Scientist: The target is a YdhG-like domain-containing protein, and the binder is a 63-residue minibinder.

Target sequence: MVRSSAEDVDGYLAEVPEDRREALTRLRRLCRAELTGFEEVMAYGMPAYERNGTAEIAFASQRQCISFYLMRSDVREAFEERLAEQDMGKGCLRFRKPERVDFDLVRDLLKATAAAPGTIC

Starting binder: SEEEEEERGEQALNAALRLFDYGYYGDLGNEKAADKKIEKFKKRMKKEKMSPKEAMEELKKLV

In silico complex, binder last:
Amino acid sequence: MVRSSAEDVDGYLAEVPEDRREALTRLRRLCRAELTGFEEVMAYGMPAYERNGTAEIAFASQRQCISFYLMRSDVREAFEERLAEQDMGKGCLRFRKPERVDFDLVRDLLKATAAAPGTIC
Amino acid sequence: SEEEEEERGEQALNAALRLFDYGYYGDLGNEKAADKKIEKFKKRMKKEKMSPKEAMEELKKLV
């Protein structure tokens, strides 16, 4: 299921494919740990993290990948070299295999996002 | 200030519009097509004198 009707992130994680659940649960833990002052919500059919009404981070199990959404274009630009070898679009960082999710990169992106407000793409 | 609040509202709307596209199309999305849809929505918003807050409320009705 690409777009979820789950009411909270716990329900969302129960719905995702079993082979992705551990990776997605770890993504959630990183988001909660690093994004202090954000509100965790279900929005747009996926887990999202909002600060002052703006969704800056989200993640999802999509049809062919795990997607990590980074809406902060200033953070994306600051990480250009580390993102160069990743499947990164304007705001979507895609991991085709759950075992290939780069949690160190994601944690650093989250830290940069939380550290200050910035530009939304 | 009022200018700062409007900028925050516009930033929230930008994020919402893009995430809406990501949620709807998933990994089949096209970034250039999404940019065009966002621009079209913003042009309509301006034409109808819709605030970013009002636009966000309208967008939520589509989800």

What is the site like?

Colleague: It combines target strands, carrying Thr54, Glu56, Gln62 and Tyr69, with loops that include Tyr44, Met71, Lys90 and the C-terminal tail. The binder lays its first helix across this surface. All the structures and binding outcomes here are computational estimates, and none has been measured. Each mutant is compared with the reference, meaning the best design so far.

Scientist: What is your best estimate for R18Q+Y22F: does it strengthen, weaken or preserve binding?

Colleague: Weakens, by this estimate, so the reference stays. Both positions are in the binder's first helix. Gln18 removes a positive charge near target Lys90 and hydrogen-bonds to the backbone of target Cys121. Phe22 still lies against target Tyr69 and Met71, but lacks the hydroxyl and loses the hydrogen bond to the target's Gly91 backbone. Either mutation could be responsible.

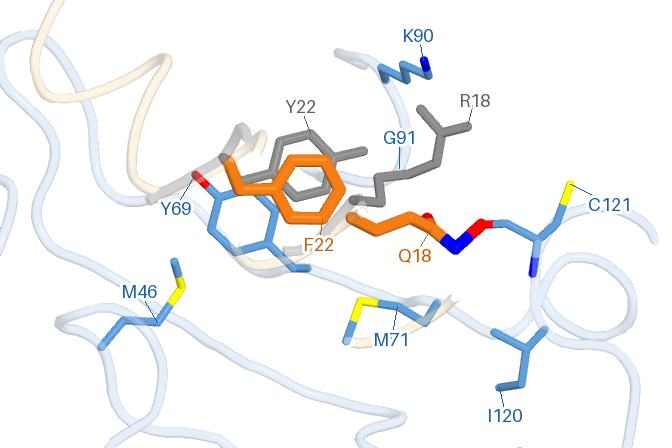
R18Q+Y22F near target Tyr69, Met71, Gly91 and Cys121, with old side chains in gray, new ones in orange and target residues in blue. Dashes in these pictures mark polar contacts in a single prediction; the text goes by what most predictions agree on, which may be fewer bonds.

Scientist: Does L28E reduce the binder's affinity for the target?

Colleague: Yes, it reduces the predicted affinity, and it is dropped. Leu28, in the loop after the binder's first helix, rests against target Arg63. Glutamate could in principle pair with that arginine, but it finds no stable partner. Binder Tyr22 also loses contact with target Met71 and its hydrogen bond to Gly91, so the effect may spread beyond the loop.

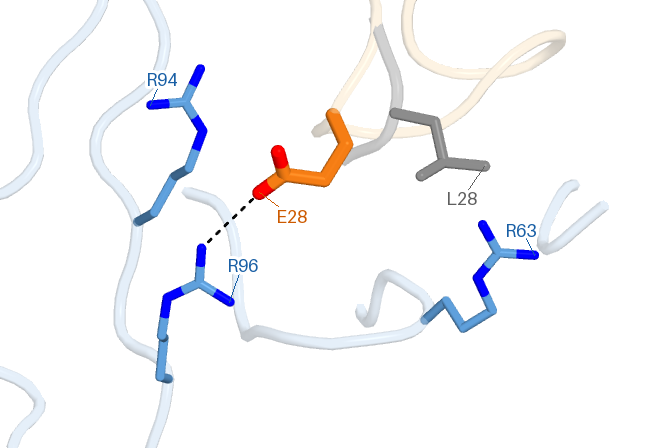
L28E with target Arg63, Arg94 and Arg96.

Scientist: Quick sanity check on Y24K+E31D: gain, loss, or wash?

Colleague: A predicted gain, and this becomes the reference. In the binder's first helix, Tyr24 has no lasting target contact, and Lys24 only grazes target Met1. In the second helix, Asp31 keeps the glutamate's packing and backbone hydrogen bond with target Lys90, while giving up Gly89. These contacts don't explain the gain or show which mutation supplies it.

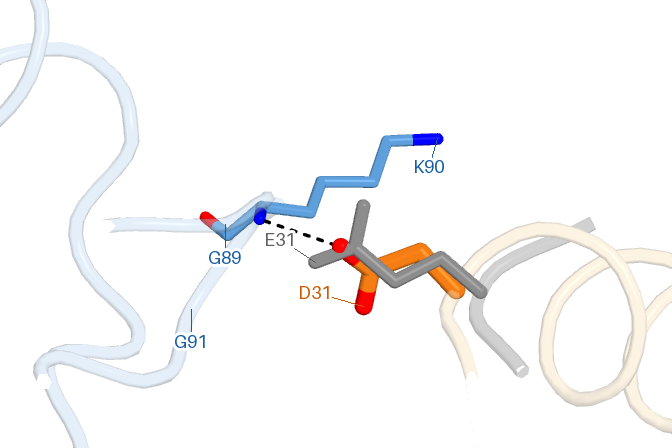
E31D with target Gly89, Lys90 and Gly91.

Scientist: Would G23Y disrupt binding to the target?

Colleague: No, it enhances predicted binding and joins the reference. Gly23, in the binder's first helix, hardly reaches the target, whereas tyrosine settles against target Arg3 and Tyr44. An aromatic ring suits both a guanidinium group and another ring, so it probably fills unused space. New hydrogen bonds also link binder Tyr22 to the target's Cys92 backbone, and the binder's Lys24 backbone to target Arg3.

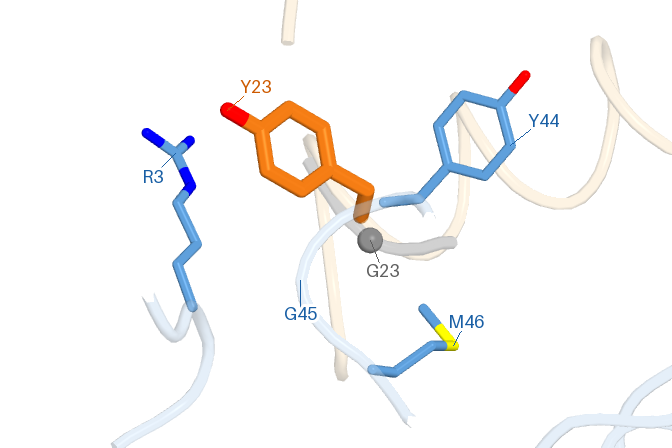
G23Y with target Arg3, Tyr44 and Met46.

Scientist: Would you estimate that A16K strengthens, weakens or preserves binding?

Colleague: Weakens it greatly, by this estimate, so alanine stays. Ala16, in the binder's first helix, sits against target Tyr44. With lysine there, the binder cannot be placed reliably. My inference is that this close approach leaves no room for a long, charged side chain.

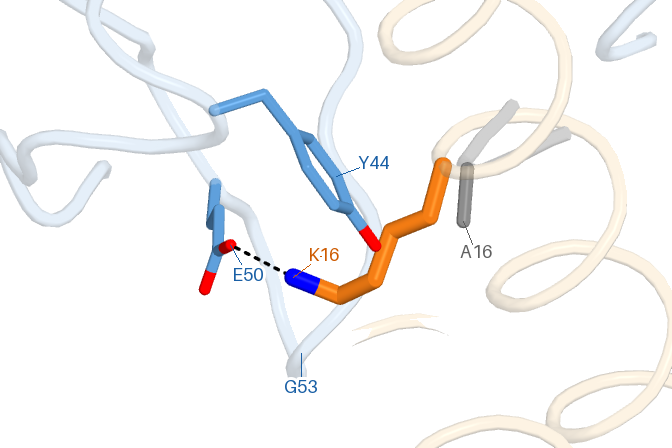
A16K with target Tyr44, Glu50 and Gly53.

Scientist: Does R18H lower the affinity?

Colleague: Yes, predicted affinity falls sharply, and the reference is unchanged. Binder Arg18 lies along target Met71 and Lys90, despite sharing the lysine's charge. Histidine touches target Cys121 instead, and the hydrogen bonds from binder Gln11 and Tyr22 to the target backbone at Ile120 and Gly91 disappear. Arginine's long reach may be worth more than the repulsion costs.

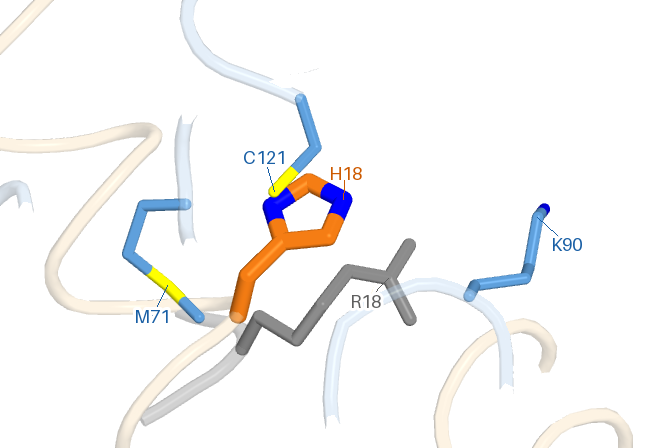
R18H with target Met71, Lys90 and Cys121.

Scientist: Is Y22R+V63A a gain, a loss, or a wash?

Colleague: A large predicted loss, so neither is kept. Binder Tyr22 fits against target Tyr69, Met71, Gly91 and Cys92, hydrogen-bonding to the backbone at Gly91 and Cys92. Arginine retains only Tyr69 and brings a positive charge near target Arg94. At the binder's C-terminus, Ala63 touches target Tyr44 as valine does. That points toward position 22, though this pair alone cannot settle it.

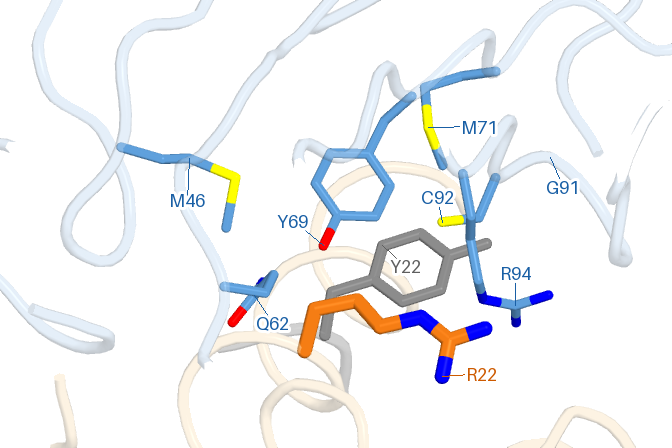
Y22R with target Tyr69, Met71, Gly91, Cys92 and Arg94.

Scientist: Would L19W+Y22L disrupt binding?

Colleague: Yes, modelled binding is severely disrupted, and the reference stands. Leu19, in the binder's first helix, nestles among target Tyr44, Tyr69 and Met71. Tryptophan may be too bulky there, while leucine at binder position 22 lacks tyrosine's ring and hydroxyl. No trustworthy arrangement of the complex emerges, and I cannot divide the blame.

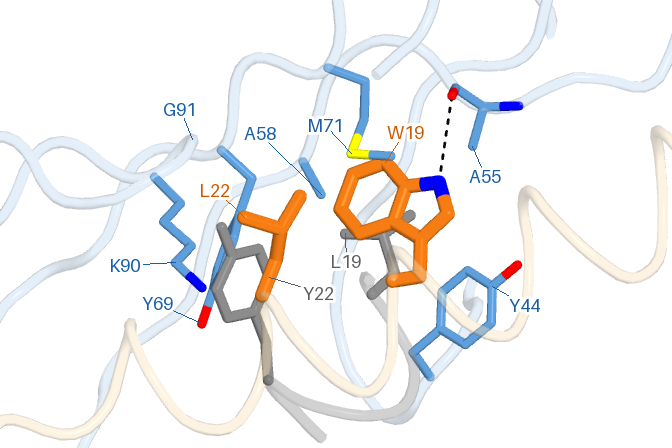
L19W+Y22L with target Tyr44, Tyr69, Met71 and Gly91.

Scientist: What is your estimate for G26V+L28T: stronger, weaker or unchanged binding?

Colleague: Much weaker, by this estimate, so both loop mutations are discarded. Binder Gly26 only brushes target Gln62, while valine presses against Gln62 and Arg94. Binder position 28 has no steady partner in either this reference or the mutant. Elsewhere, binder Ala15 and Tyr22 lose target Met71. Perhaps branched side chains strain the loop and disturb the adjoining helix.

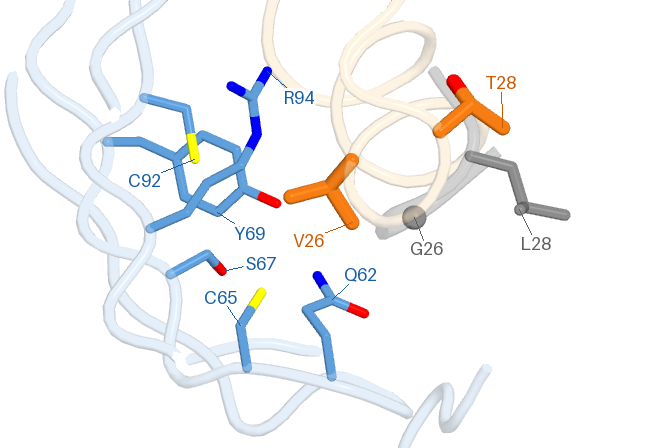
G26V+L28T, with the old binder laid onto the new pose, near target Gln62, Tyr69 and Arg94.

Scientist: Does Y22R alone reduce affinity?

Colleague: Yes, it greatly reduces predicted affinity, so tyrosine stays. Binder Arg22 again keeps only target Tyr69, loses the hydrogen bonds to the target backbone, and sits near target Arg94. This mutation is therefore enough for a large loss without V63A. A flexible cation seems a poor substitute for a ring that both packs and hydrogen-bonds.

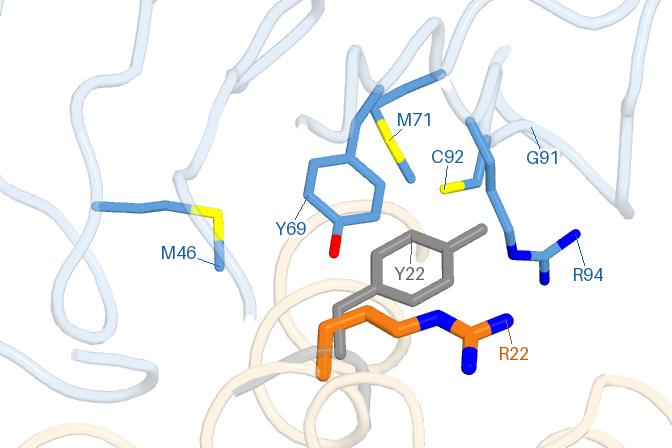
Y22R with target Tyr69, Met71, Cys92 and Arg94.

Scientist: Quick check on A12S+Y22N: gain, loss, or wash?

Colleague: A large loss in the prediction, and neither carries forward. Ala12, in the binder's first helix, touches target Thr54, and serine makes that spot more polar. Asparagine at binder position 22 can hydrogen-bond, but is probably too short to replace tyrosine. The mutant's placement is too uncertain to read contacts from, and neither mutation is isolated.

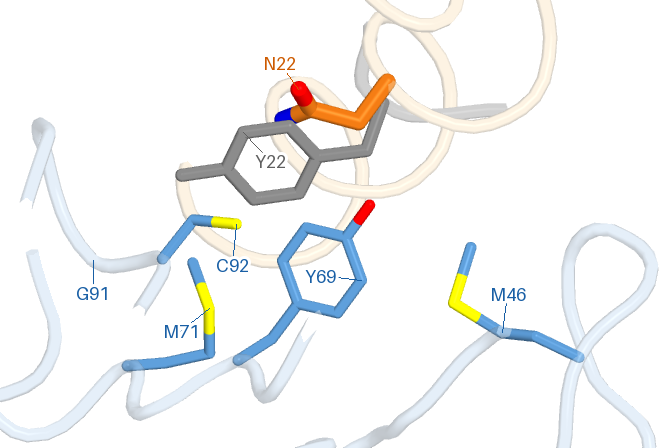
Y22N with target Tyr69, Met71, Gly91 and Cys92.

Scientist: Would Y23A disrupt binding to the target?

Colleague: Yes, predicted binding is weaker, so the reference keeps Tyr23. Alanine still touches target Tyr44 but no longer reaches Arg3. The hydrogen bonds that arrive with G23Y, from binder Tyr22 to target Cys92 and binder Lys24 to target Arg3, also go. The ring may help seat its neighbours.

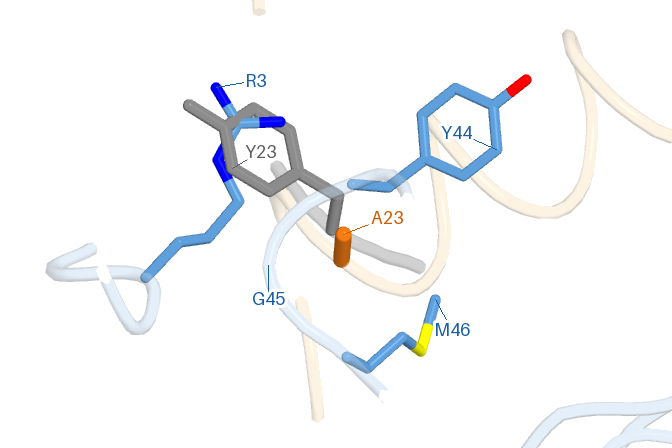
Y23A with target Arg3, Tyr44 and Met46.

Scientist: Could you estimate whether Q11R+A16G strengthens, weakens or preserves binding?

Colleague: Strengthens, by this estimate, making it the new reference. Gln11, in the binder's first helix, contacts target Ile120 and hydrogen-bonds to its backbone. Arginine lies against target Thr54 and Ile120, bonds to the Gly118 backbone instead, and forms a salt bridge with Glu56, although target Arg72 is close. Binder Gly16 only skims target Tyr44, which gains a contact with Leu59 in the binder's third helix. The binder's Ala12 backbone also bonds to target Thr54. The salt bridge is a plausible cause, but glycine may contribute by allowing a closer fit.

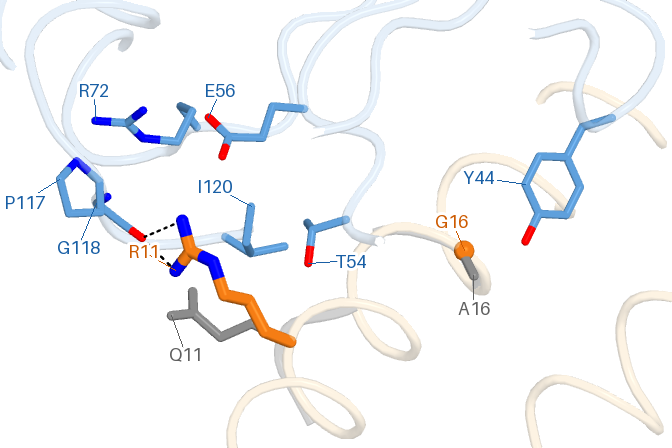
Q11R+A16G with target Tyr44, Thr54, Glu56, Arg72, Gly118 and Ile120.

Scientist: Does R11Q+Y23G reduce the binder's affinity?

Colleague: Yes, computed affinity drops, and the reference holds. Both positions revert to their starting residues. Binder Gln11 keeps target Ile120 but loses the Glu56 salt bridge and the Gly118 hydrogen bond, and binder Gly23 scarcely meets target Arg3 and Tyr44. Gly16 remains in the binder, so it evidently cannot offset the two reversions together.

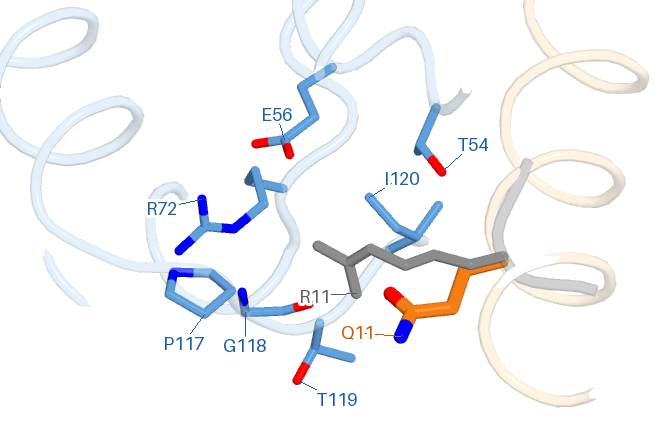
R11Q with target Thr54, Glu56, Gly118 and Ile120.

Scientist: And Y23A on this reference: gain, loss, or wash?

Colleague: A predicted loss, so it is set aside. This time alanine contacts both target Arg3 and Tyr44, as tyrosine does, but binder Tyr22 again loses its hydrogen bond to the target's Cys92 backbone. A methyl group can have the same neighbours as a ring while presumably covering much less of them.

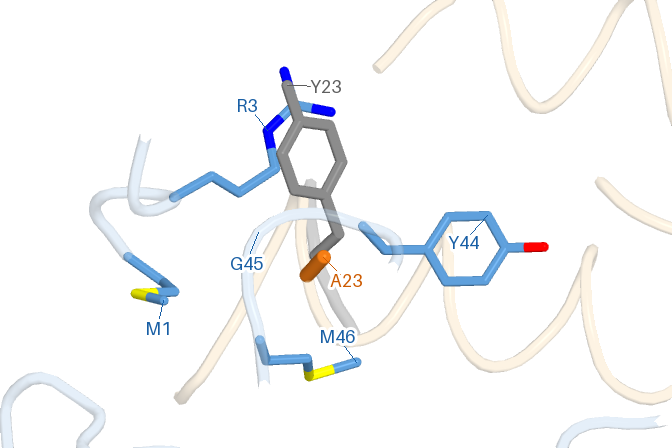
Y23A with target Met1, Arg3 and Tyr44.

Scientist: Would R11T+Y22L disrupt binding?

Colleague: Yes, predicted binding suffers badly, and neither is adopted. Binder Thr11 just grazes target Thr54, giving up arginine's salt bridge and hydrogen bond. Binder Leu22 retains hydrophobic contact with target Tyr69 and Met71, but its side chain cannot bond to the target backbone. The whole binder shifts, possibly because it loses polar anchors at both ends of the contacting helix.

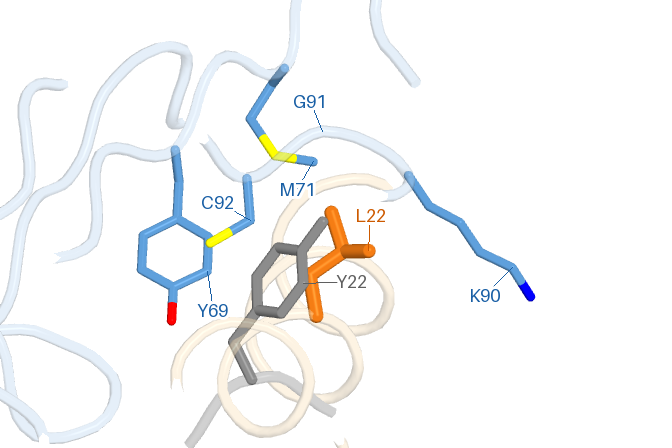
Y22L with target Tyr69, Met71, Lys90, Gly91 and Cys92.

Scientist: By your best estimate, does D27Q strengthen, weaken or preserve binding?

Colleague: Weakens, by this estimate, so aspartate remains. Asp27, in the binder's loop, rests on target Gln62, whereas glutamine contacts target Arg63 and Gln64. The negative charge may suit a region containing target Arg63 and Arg94, but no salt bridge is seen, and the contacts leave the cause unclear.

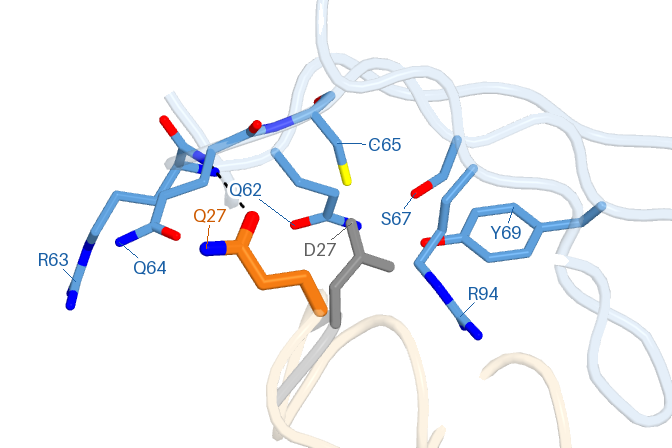
D27Q with target Gln62, Arg63, Gln64 and Arg94.

Scientist: Does R8Y+D27L reduce affinity?

Colleague: Yes, expected affinity falls steeply, and the reference is retained. Arg8, in the binder's first helix, touches target Asn52, and binder Asp27 touches target Gln62. Both mutations replace a charged residue with a more hydrophobic one beside a polar partner, which may be unfavorable. The mutant has no dependable docking position, so I cannot say which matters more.

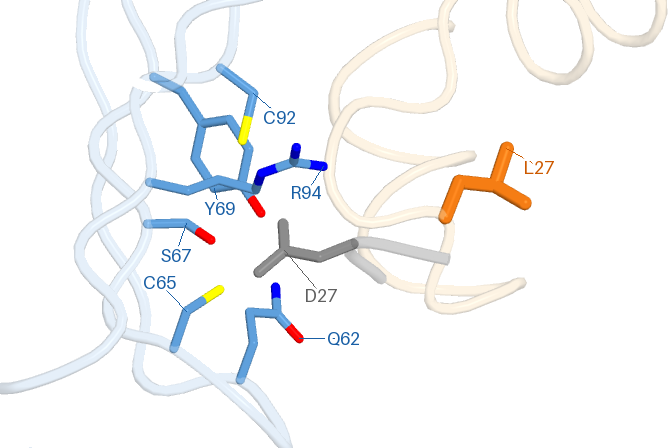
D27L with target Gln62, Cys65 and Arg94.

Scientist: Quick sanity check on D31Q: gain, loss, or wash?

Colleague: A large predicted loss, so Asp31 stays in the binder's second helix. It lies against target Lys90 and hydrogen-bonds to its backbone, while the glutamine mutant yields no convincing complex. Both glutamate and aspartate make that contact, which suggests that a negative charge near the lysine matters.

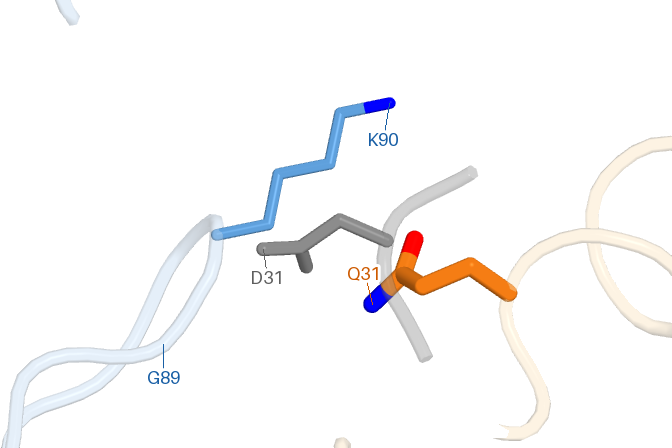
D31Q with target Gly89 and Lys90.

Scientist: Which design is best overall?

Colleague: The one carrying Q11R+A16G+G23Y+Y24K+E31D. Its predicted binding is far better than the starting binder's, and its interface is modelled with confidence.

Final binder: SEEEEEERGERALNAGLRLFDYYKYGDLGNDKAADKKIEKFKKRMKKEKMSPKEAMEELKKLV

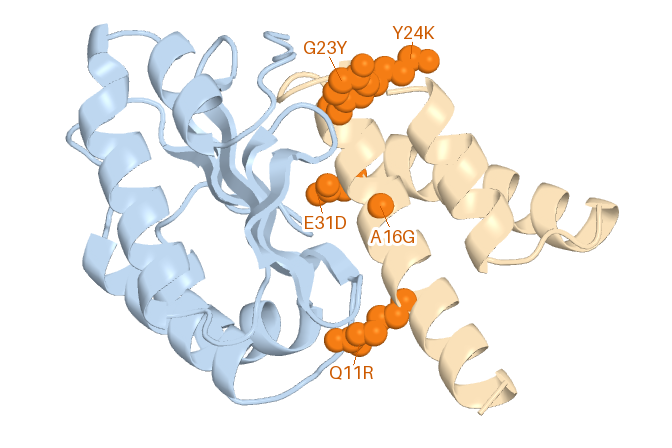
The whole final complex, with the target in pale blue, the binder in pale orange and the side chains that differ from the start as orange spheres.

Scientist: So what does this target want from a binder?

Colleague: The predictions favor a helix with a hydrophobic and aromatic centre. Binder Leu19 sits among target Tyr44, Tyr69 and Met71, with binder Phe20 also against Tyr44. Binder Tyr22 combines ring packing with hydrogen bonds to the target backbone at Gly91 and Cys92. Every mutant replacing it fares worse, though only arginine is tested alone. At binder position 23, tyrosine against target Arg3 and Tyr44 is favored over alanine or glycine.

Around that centre, they favor long arginines at binder positions 11 and 18, reaching target Glu56 and Met71 respectively, with the caveat that Arg11 arrives together with Gly16. They also favor aspartate at binder positions 27 and 31, beside target Gln62 and Lys90. Binder Asp35 forms a salt bridge with that same lysine, but is never varied.

The predictions argue for keeping binder position 16 small, and against arginine at 22, histidine at 18, glutamate at 28 or glutamine at 27 or 31. Bulk at 19 and branching at 26 also look risky, although that evidence comes only from double mutants.